The target is a DUF2989 domain-containing protein from Gammaproteobacteria.

Target sequence: QERIVAELKQSNSPQALYCLWSQIGDHAARRAFLQLEGKPELETAEMQYALATFYTDRDKPKTIELLHKTLELSNGQPVNIEILKALASNYHALHDKEHAYLWAMIGKEFGVSVASTTEMKRLYGFSQEKFAALDDTASTIAKTIRNGSYTKTTLPKPNEG

Starting minibinder sequence: MKIMTPEEAEKMREKLREWAKKEGYPPEAVEEALDLLFENFPNLDIFLGLPFFQELLKIILKR

The two are predicted to dock like this:
Amino acid sequence: QERIVAELKQSNSPQALYCLWSQIGDHAARRAFLQLEGKPELETAEMQYALATFYTDRDKPKTIELLHKTLELSNGQPVNIEILKALASNYHALHDKEHAYLWAMIGKEFGVSVASTTEMKRLYGFSQEKFAALDDTASTIAKTIRNGSYTKTTLPKPNEG
Amino acid sequence: MKIMTPEEAEKMREKLREWAKKEGYPPEAVEEALDLLFENFPNLDIFLGLPFFQELLKIILKR
């Protein structure tokens, strides 16, 4: 165990830093990994997903941003349904009912269990027209995810703050 | 975050084994490295994907 940790510490690769941080609790590795945010080394689906795991309990809008970027970078790879579940959950926690419902229905297209139609109508309370529009949007987005062409065209524009 | 099932871990090991064979790593060294990786870091999320695990294995194998 100590040998493998020593090998990882010598590497400085993002993968080694994340492993040391997430599995061992290495604080220096966490700091080094987060210093790479915004740099080319982390511009992969797996590294954006790793960043999202850090922000999940700290910054929900940031988590959502990273999860969308993970999907955009996953071109043609099998869909990670945990991303879809996390998006729905984070939007729900922010009280963004439209996006929470949208991502739940997208997840349904990929086999994620969702509440019944009756329960969804009760929980979200949209008009029939709004439910129909969101269902159509979910179907379209699911197709773009399957085809590797997803972009976050349905998200609110980022607040430049 | 999802903890790997034994089945998911074995499938990842098979993929890594085949990749390492193609890269020319000795089979005995590959098996030792896989054991070290999965024995010491059993809670790594399988959805990090094959490229992530390949990089860790390269570090352990020290080509």
């Amino acid at each position: 165990q100590e040998r493998i940790v020593a090998e990882l510490k010598q590497s400085n690769s993002p993968q080694a830093l994340y492993c040391l941080w997430s599995q061992i609790g290495d604080h220096a590795a966490r700091r080094a990994f987060l210093q790479l945010e915004g740099k080319p080394e982390l511009e992969t689906a797996e590294m954006q997903y790793a960043l999202a795991t850090f922000y999940t309990d700290r910054d929900k809008p940031k988590t959502i941003e990273l999860l969308h970027k993970t999907l955009e970078l996953s071109n043609g790879q099998p869909v990670n349904i945990e991303i879809l579940k996390a998006l729905a959950s984070n939007y729900h926690a922010l009280h963004d009912k439209e996006h929470a419902y949208l991502w739940a229905m997208i997840g349904k297209e990929f086999g994620v269990s969702v509440a019944s139609t009756t329960e969804m109508k009760r929980l979200y309370g949209f008009s029939q027209e709004k439910f129909a529009a969101l269902d159509d949007t979910a179907s379209t987005i699911a197709k773009t995810i399957r085809n590797g062409s997803y972009t976050k065209t349905t998200l609110p524009k980022p607040n430049e703050g | 975050m999802k903890i790997m099932t034994p089945e998911e871990a074995e499938k990842m090991r098979e993929k890594l084994r085949e990749w390492a064979k193609k890269e020319g790593y000795p089979p005995e060294a590959v098996e030792e490295a896989l054991d070290l990786l999965f024995e010491n870091f059993p809670n790594l999320d399988i959805f990090l994907g094959l490229p992530f695990f390949q990089e860790l294995l390269k570090i352990i194998l020290k080509r």

All structures here are computed, and each mutation's effect is inferred from a prediction of the interface rather than measured.

Problem: How does L48K, in the binder's third helix, change affinity for the target?

Solution: It probably lowers it greatly, so the starting design remains the parent sequence. The binder's Leu48 rests against the target's Tyr18 and Ala50, whereas with lysine the complex cannot be placed reliably. A charged group is costly to strip of water, which may explain the poor fit to this nonpolar patch.

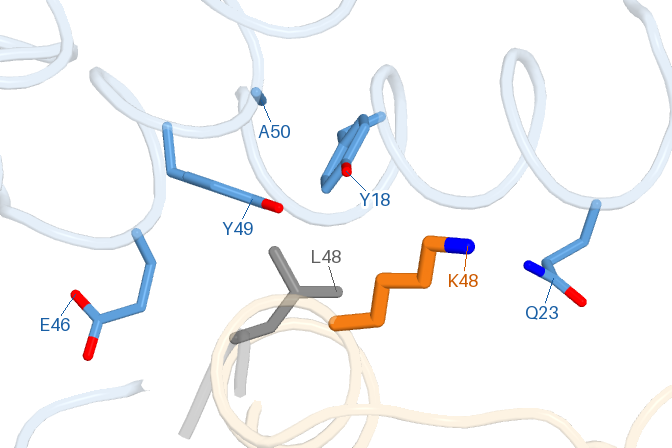
L48K beside target Tyr18, Gln23, Glu46, Tyr49 and Ala50, with the old side chain gray, the new one orange and the target's residues blue. The close-ups each come from a single predicted structure, whose polar contacts are dashed; the text goes by what most predictions agree on, which may be fewer bonds.

Problem: Rate G49L, also in the third helix, as a modification to the binder's binding.

Solution: Beneficial, most likely, and this design becomes the parent sequence. Neither glycine nor leucine touches the target consistently, but contacts shift elsewhere. Binder Leu36 reaches target Ile4, Leu48 reaches target Glu46, and Leu44 gains a backbone hydrogen bond to target Gln23. Meanwhile, binder Asn40, Leu44 and Phe47 leave target Ile4, Cys19 and Glu82, respectively. Leucine favors helices more than glycine does, so the benefit may be indirect.

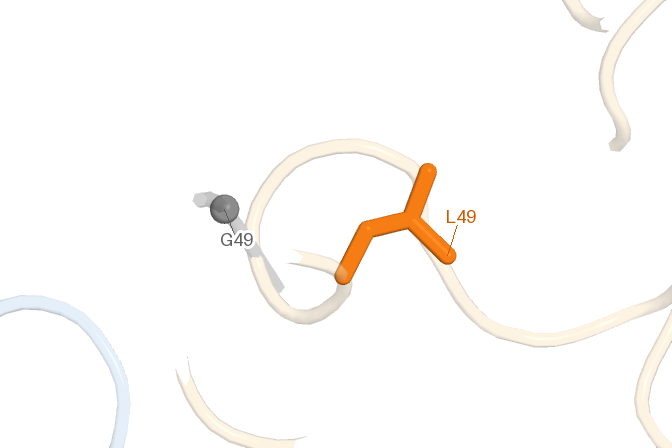
G49L, with the old binder laid onto the new pose and no target residue near enough to draw.

Problem: Tighter or looser binding after E10K in the first helix, together with L48F and L56F in the third?

Solution: Tighter, by prediction, and all three mutations pass into the parent sequence. Binder position 10 stays clear of the target. Phe48 keeps leucine's contacts with target Tyr18 and Glu46 and adds Met47, Tyr49 and Ala50. Phe56 extends from target Ile4 to Leu8 and Cys19. Binder Phe52 trades target Leu8 for Tyr18, and binder Leu44 lets go of target Gln23. The larger rings plausibly fill more of the surface, though this design cannot apportion the credit.

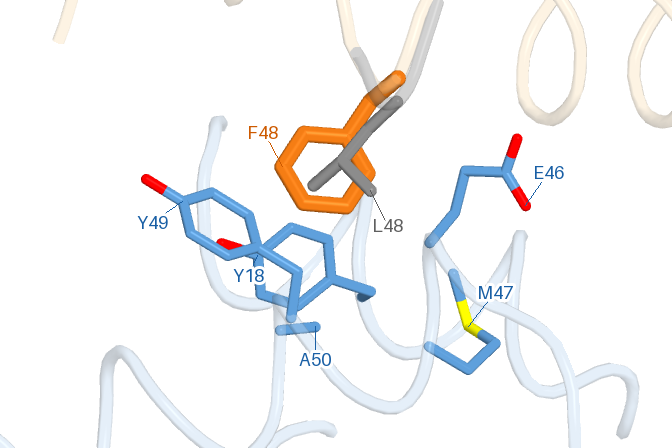
L48F among target Tyr18, Glu46, Met47, Tyr49 and Ala50.

Problem: How does the combination of F47T, E55N and K58L, all in the third helix, change affinity?

Solution: It probably lowers it sharply, and the parent sequence stands. In the parent, binder Phe47 lies against target Ala45, Glu46, Tyr49, Thr70 and Asn80. Glu55 hydrogen-bonds to the target's loop residues Ser11 and Ser13 and touches Ala16, while Lys58 only grazes those serines. The mutant has no dependable placement. Losing the ring or shortening the hydrogen-bonding side chain could each be responsible.

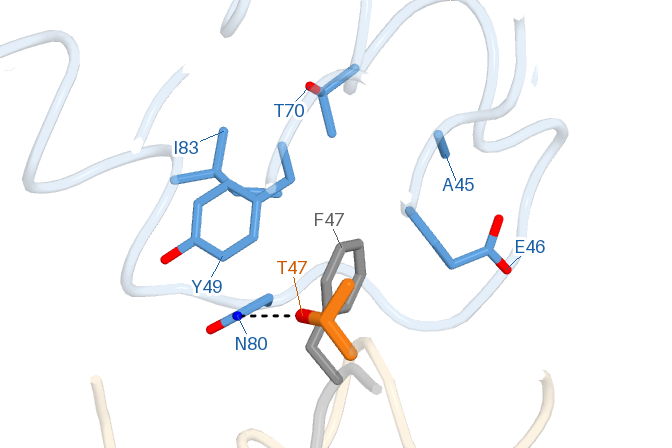
F47T with target Ala45, Glu46, Tyr49, Thr70, Asn80 and Ile83.

Problem: Rate L36E, in the binder's second helix, for its effect on binding.

Solution: Most likely beneficial, so Glu36 joins the parent sequence. Like leucine, glutamate leans on target Ile4, presumably through the nonpolar stem of its side chain. Binder Phe41 now touches Ile4 as well. That may help, but the contacts offer no clear reason to prefer an acid here.

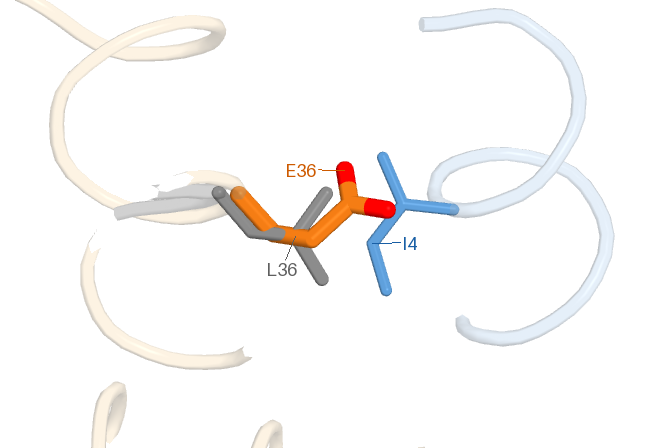
L36E next to target Ile4.

Problem: Tighter or looser binding after N43Q, in the loop before the third helix, along with F47N and F56L?

Solution: Much looser, in the prediction, and none of the three is kept. Where binder Asn43 only brushes target Gln23, Gln43 forms a backbone hydrogen bond to it, as does binder Leu44. Asn47 hydrogen-bonds to target Asn80 and touches Tyr49, but loses Ala45, Glu46 and Thr70. Leu56 retains only target Ile4, and binder Phe52 swaps target Tyr18 for Leu8. The new hydrogen bonds apparently cannot make up for the lost packing, though no single mutation can be blamed.

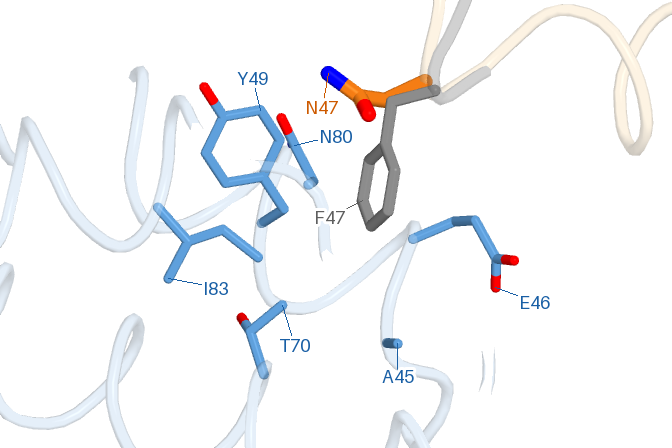
F47N with target Ala45, Glu46, Tyr49, Thr70, Asn80 and Ile83.

Problem: How do K10E, N43G and F52Y together change affinity for the target?

Solution: They probably lower it, leaving the parent sequence unchanged. Binder position 10 remains out of contact, and Gly43 gives up a faint touch on target Gln23. In the third helix, Tyr52 keeps phenylalanine's packing on target Tyr18 and Cys19, adds Gln15 and hydrogen-bonds to Ser22. However, binder Phe41 loses target Ile4 and binder Phe56 loses target Cys19. The hydroxyl may nudge the binder out of register, or the other mutations may be at fault.

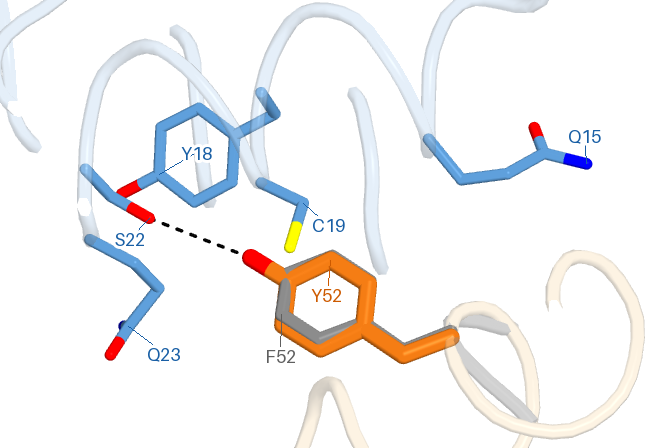
F52Y beside target Gln15, Tyr18, Cys19, Ser22 and Gln23.

Problem: Rate F56E as a modification to the binder's binding.

Solution: Very harmful, most likely, so the parent sequence keeps Phe56. That ring covers target Ile4, Leu8 and Cys19, and with glutamate the prediction finds no convincing complex. These nonpolar side chains offer a carboxylate no good partner, so burying one here is presumably expensive.

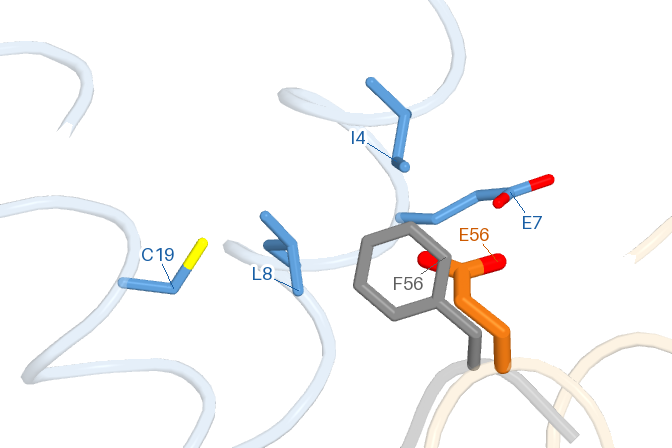
F56E facing target Ile4, Glu7, Leu8 and Cys19.

Problem: Tighter or looser binding after N43D, F48Q and K58F?

Solution: Looser is the prediction, and the mutations are dropped. Binder Asp43 and Phe58 lose their predecessors' slight contacts with target Gln23 and Ser13, respectively. Gln48 stays against target Tyr18 and hydrogen-bonds to it and Ser22, but leaves Glu46, Met47, Tyr49 and Ala50. Binder Phe41 trades target Ile4 for Ile24, Phe56 loses target Cys19, and binder Ile46 and Phe47 pick up target Asn80 and Ile83. Reduced packing at position 48 is a plausible cause, though it is not isolated here.

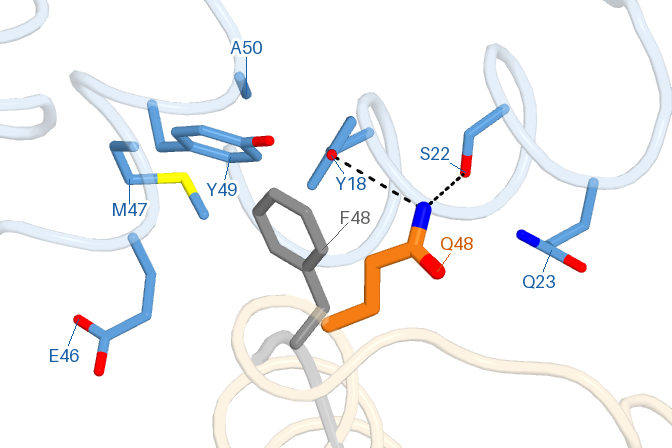
F48Q with target Tyr18, Ser22, Gln23, Glu46, Met47, Tyr49 and Ala50.

Problem: How does F41Q, in the loop after the binder's second helix, change affinity?

Solution: It probably lowers it a great deal, so Phe41 stays. The ring spans target Ile4, Cys19 and Gln23, whereas glutamine touches only Gln23, which binder Pro42 now also meets. Although it sits in a loop, this position seems to be a hydrophobic anchor that a polar amide cannot replace.

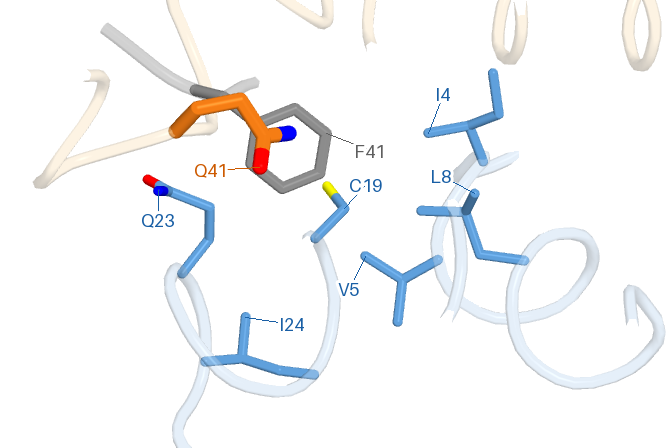
F41Q near target Ile4, Val5, Leu8, Cys19, Gln23 and Ile24.

Problem: Rate F52I for its effect on binding.

Solution: Strongly harmful, most likely, and the parent sequence is retained. Binder Phe52 rests on target Tyr18 and Cys19. Isoleucine keeps Cys19 but exchanges Tyr18 for Gln15. The neighbors shift too: binder Asn40 moves from target Gln1 to Val5, Glu55 moves from target Ala16 to Leu8, Pro51 meets target Gln15, and Phe41 loses target Ile4. Being hydrophobic appears insufficient here, perhaps because a short, branched side chain cannot match a ring's fit against Tyr18.

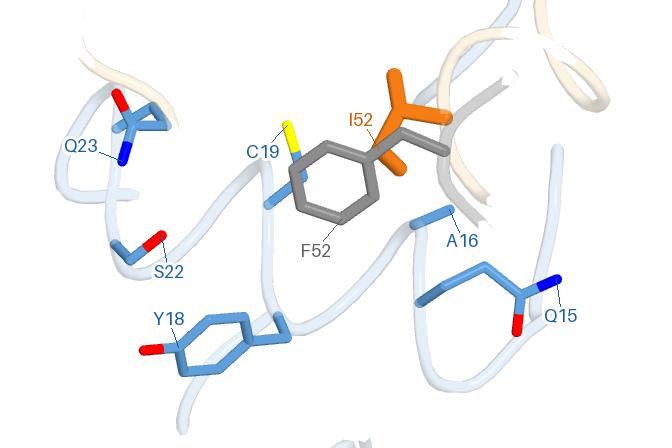
F52I among target Gln15, Ala16, Tyr18, Cys19, Ser22 and Gln23.

Problem: Tighter or looser binding after F47L?

Solution: Far looser, as modelled, so the mutation is not kept. Binder Leu47 still meets target Glu46 and Tyr49, but no longer reaches Ala45, Thr70 or Asn80. Since both residues are nonpolar, the difference probably lies in phenylalanine's length and flat face.

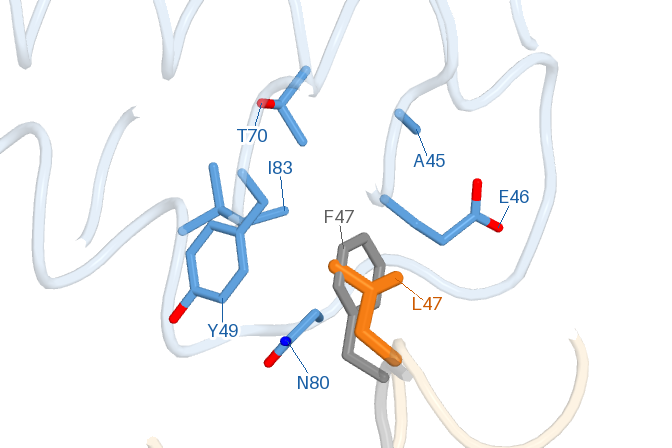
F47L with target Ala45, Glu46, Tyr49, Thr70, Asn80 and Ile83.

Problem: How does F52E change affinity for the target?

Solution: It probably lowers it steeply, and the parent sequence stands. The binder loses the ring that lies on target Tyr18 and Cys19, and no trustworthy arrangement emerges. Glutamate would bring charge to a largely nonpolar spot, possibly within repelling distance of target Glu46.

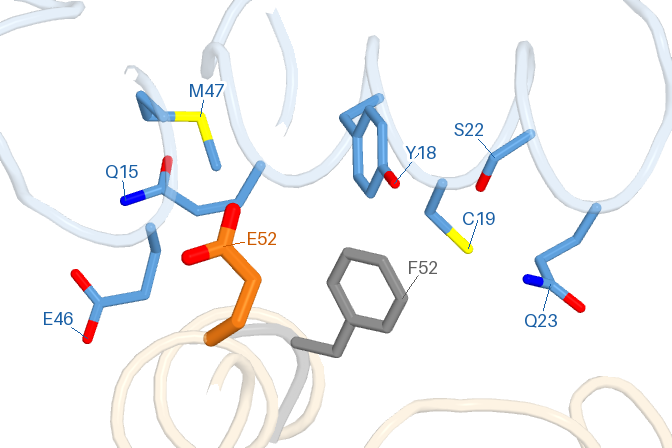
F52E beside target Gln15, Tyr18, Cys19, Ser22, Gln23, Glu46 and Met47.

Problem: Rate F47Y as a modification to the binder's binding.

Solution: Neutral, most likely, and the parent sequence keeps Phe47. Tyrosine holds on to target Glu46, Tyr49 and Asn80 while losing Ala45 and Thr70, and binder Glu55 gains contact with target Gln15. Leucine also loses Ala45 and Thr70 yet fares much worse, which suggests that the aromatic ring, or its reach to Asn80, matters more than those contacts.

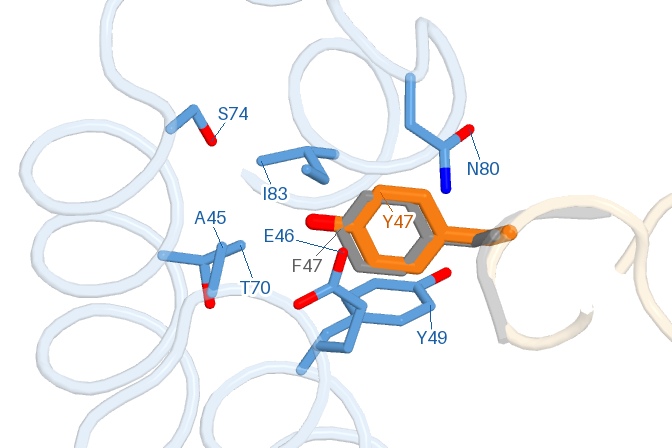
F47Y with target Ala45, Glu46, Tyr49, Thr70, Ser74, Asn80 and Ile83.

Problem: Tighter or looser binding after F52D?

Solution: Much looser, by prediction, so Phe52 remains. As with glutamate, the prediction cannot settle on a complex. Aspartate is charged, shorter still and poor at supporting a helix, so it is unlikely to replace the binder's ring against target Tyr18 and Cys19.

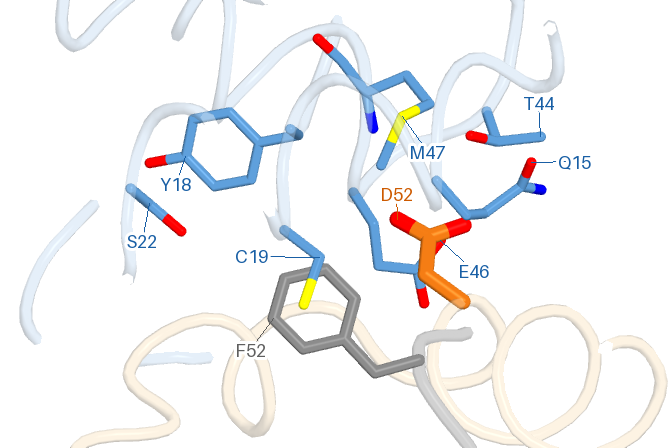
F52D, with the variant laid onto the earlier design's pose, near target Gln15, Tyr18, Cys19, Ser22, Thr44, Glu46 and Met47.

Problem: How does E55K change affinity for the target?

Solution: It probably lowers it substantially, and the mutation is set aside. Binder Glu55 hydrogen-bonds to target Ser11 and Ser13 and rests on Ala16, while the lysine design has no reliable position on the target. Lysine reverses the charge and cannot accept hydrogen bonds through its side chain, so it probably breaks the hold on this loop. The earlier design containing Asn55 fits the idea that glutamate is needed, though it carries other mutations.

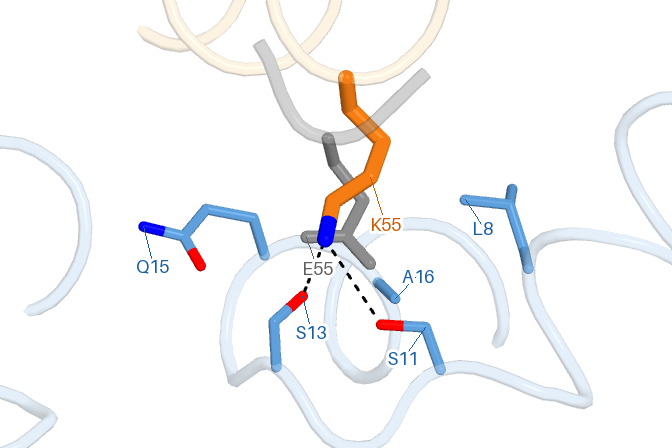
E55K near target Leu8, Ser11, Ser13, Gln15 and Ala16.

Problem: Rate F48L for its effect on binding.

Solution: Very harmful, most likely, so the parent sequence keeps Phe48. Leucine touches target Tyr18 and Glu46 but gives up Met47, Tyr49 and Ala50, while binder Phe52 gains target Gln15. This reversal isolates one of the three mutations adopted together earlier, and shows that the ring at position 48 matters to the prediction in its own right, probably by filling space that leucine leaves open.

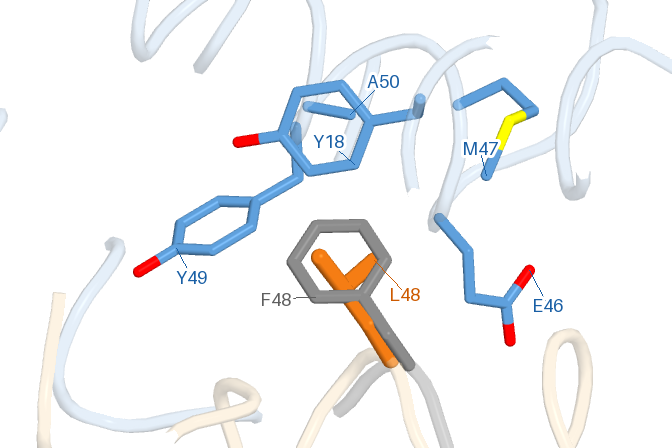
F48L among target Tyr18, Glu46, Met47, Tyr49 and Ala50.

The best design overall carries E10K, L36E, L48F, G49L and L56F. Its interface is predicted with confidence, and its expected binding is far better than that of the starting design.

Final sequence: MKIMTPEEAKKMREKLREWAKKEGYPPEAVEEALDELFENFPNLDIFFLLPFFQEFLKIILKR

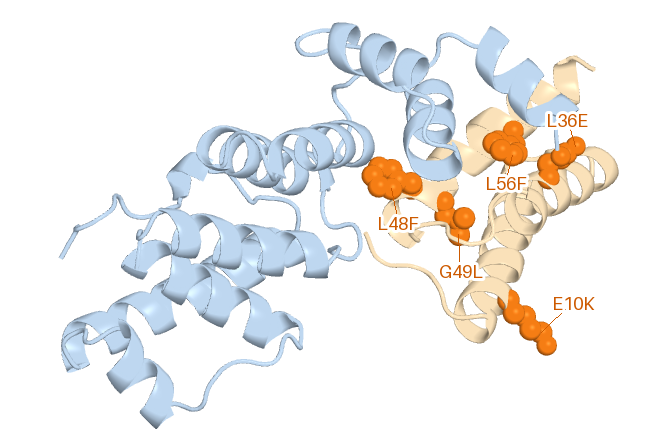
The whole final complex, with the target pale blue, the binder pale orange and the side chains that differ from the start as orange spheres.

For this target, the predictions favor a set of aromatic side chains on the binder's third helix and the loop before it. Phe41 and Phe56 cover the nonpolar surface around target Ile4 and Cys19, with Phe56 also reaching Leu8. Phe52 lies on target Tyr18 and Cys19, and Phe48 spans target Tyr18, Glu46, Met47, Tyr49 and Ala50. Position 47 accepts phenylalanine or tyrosine against target Glu46, Tyr49 and Asn80.

The polar anchor with the clearest support is Glu55, which hydrogen-bonds to target Ser11 and Ser13. Binder Leu49 and Glu36 are also favored, for less evident reasons, while Lys10 is never tested alone.

The predictions disfavor charges at binder positions 48, 52 and 56, glutamine at 41, lysine at 55, and smaller aliphatic side chains in place of the rings at 47, 48 and 52. Designs that gain hydrogen bonds while giving up aromatic packing also fare worse, so preserving that packing comes first.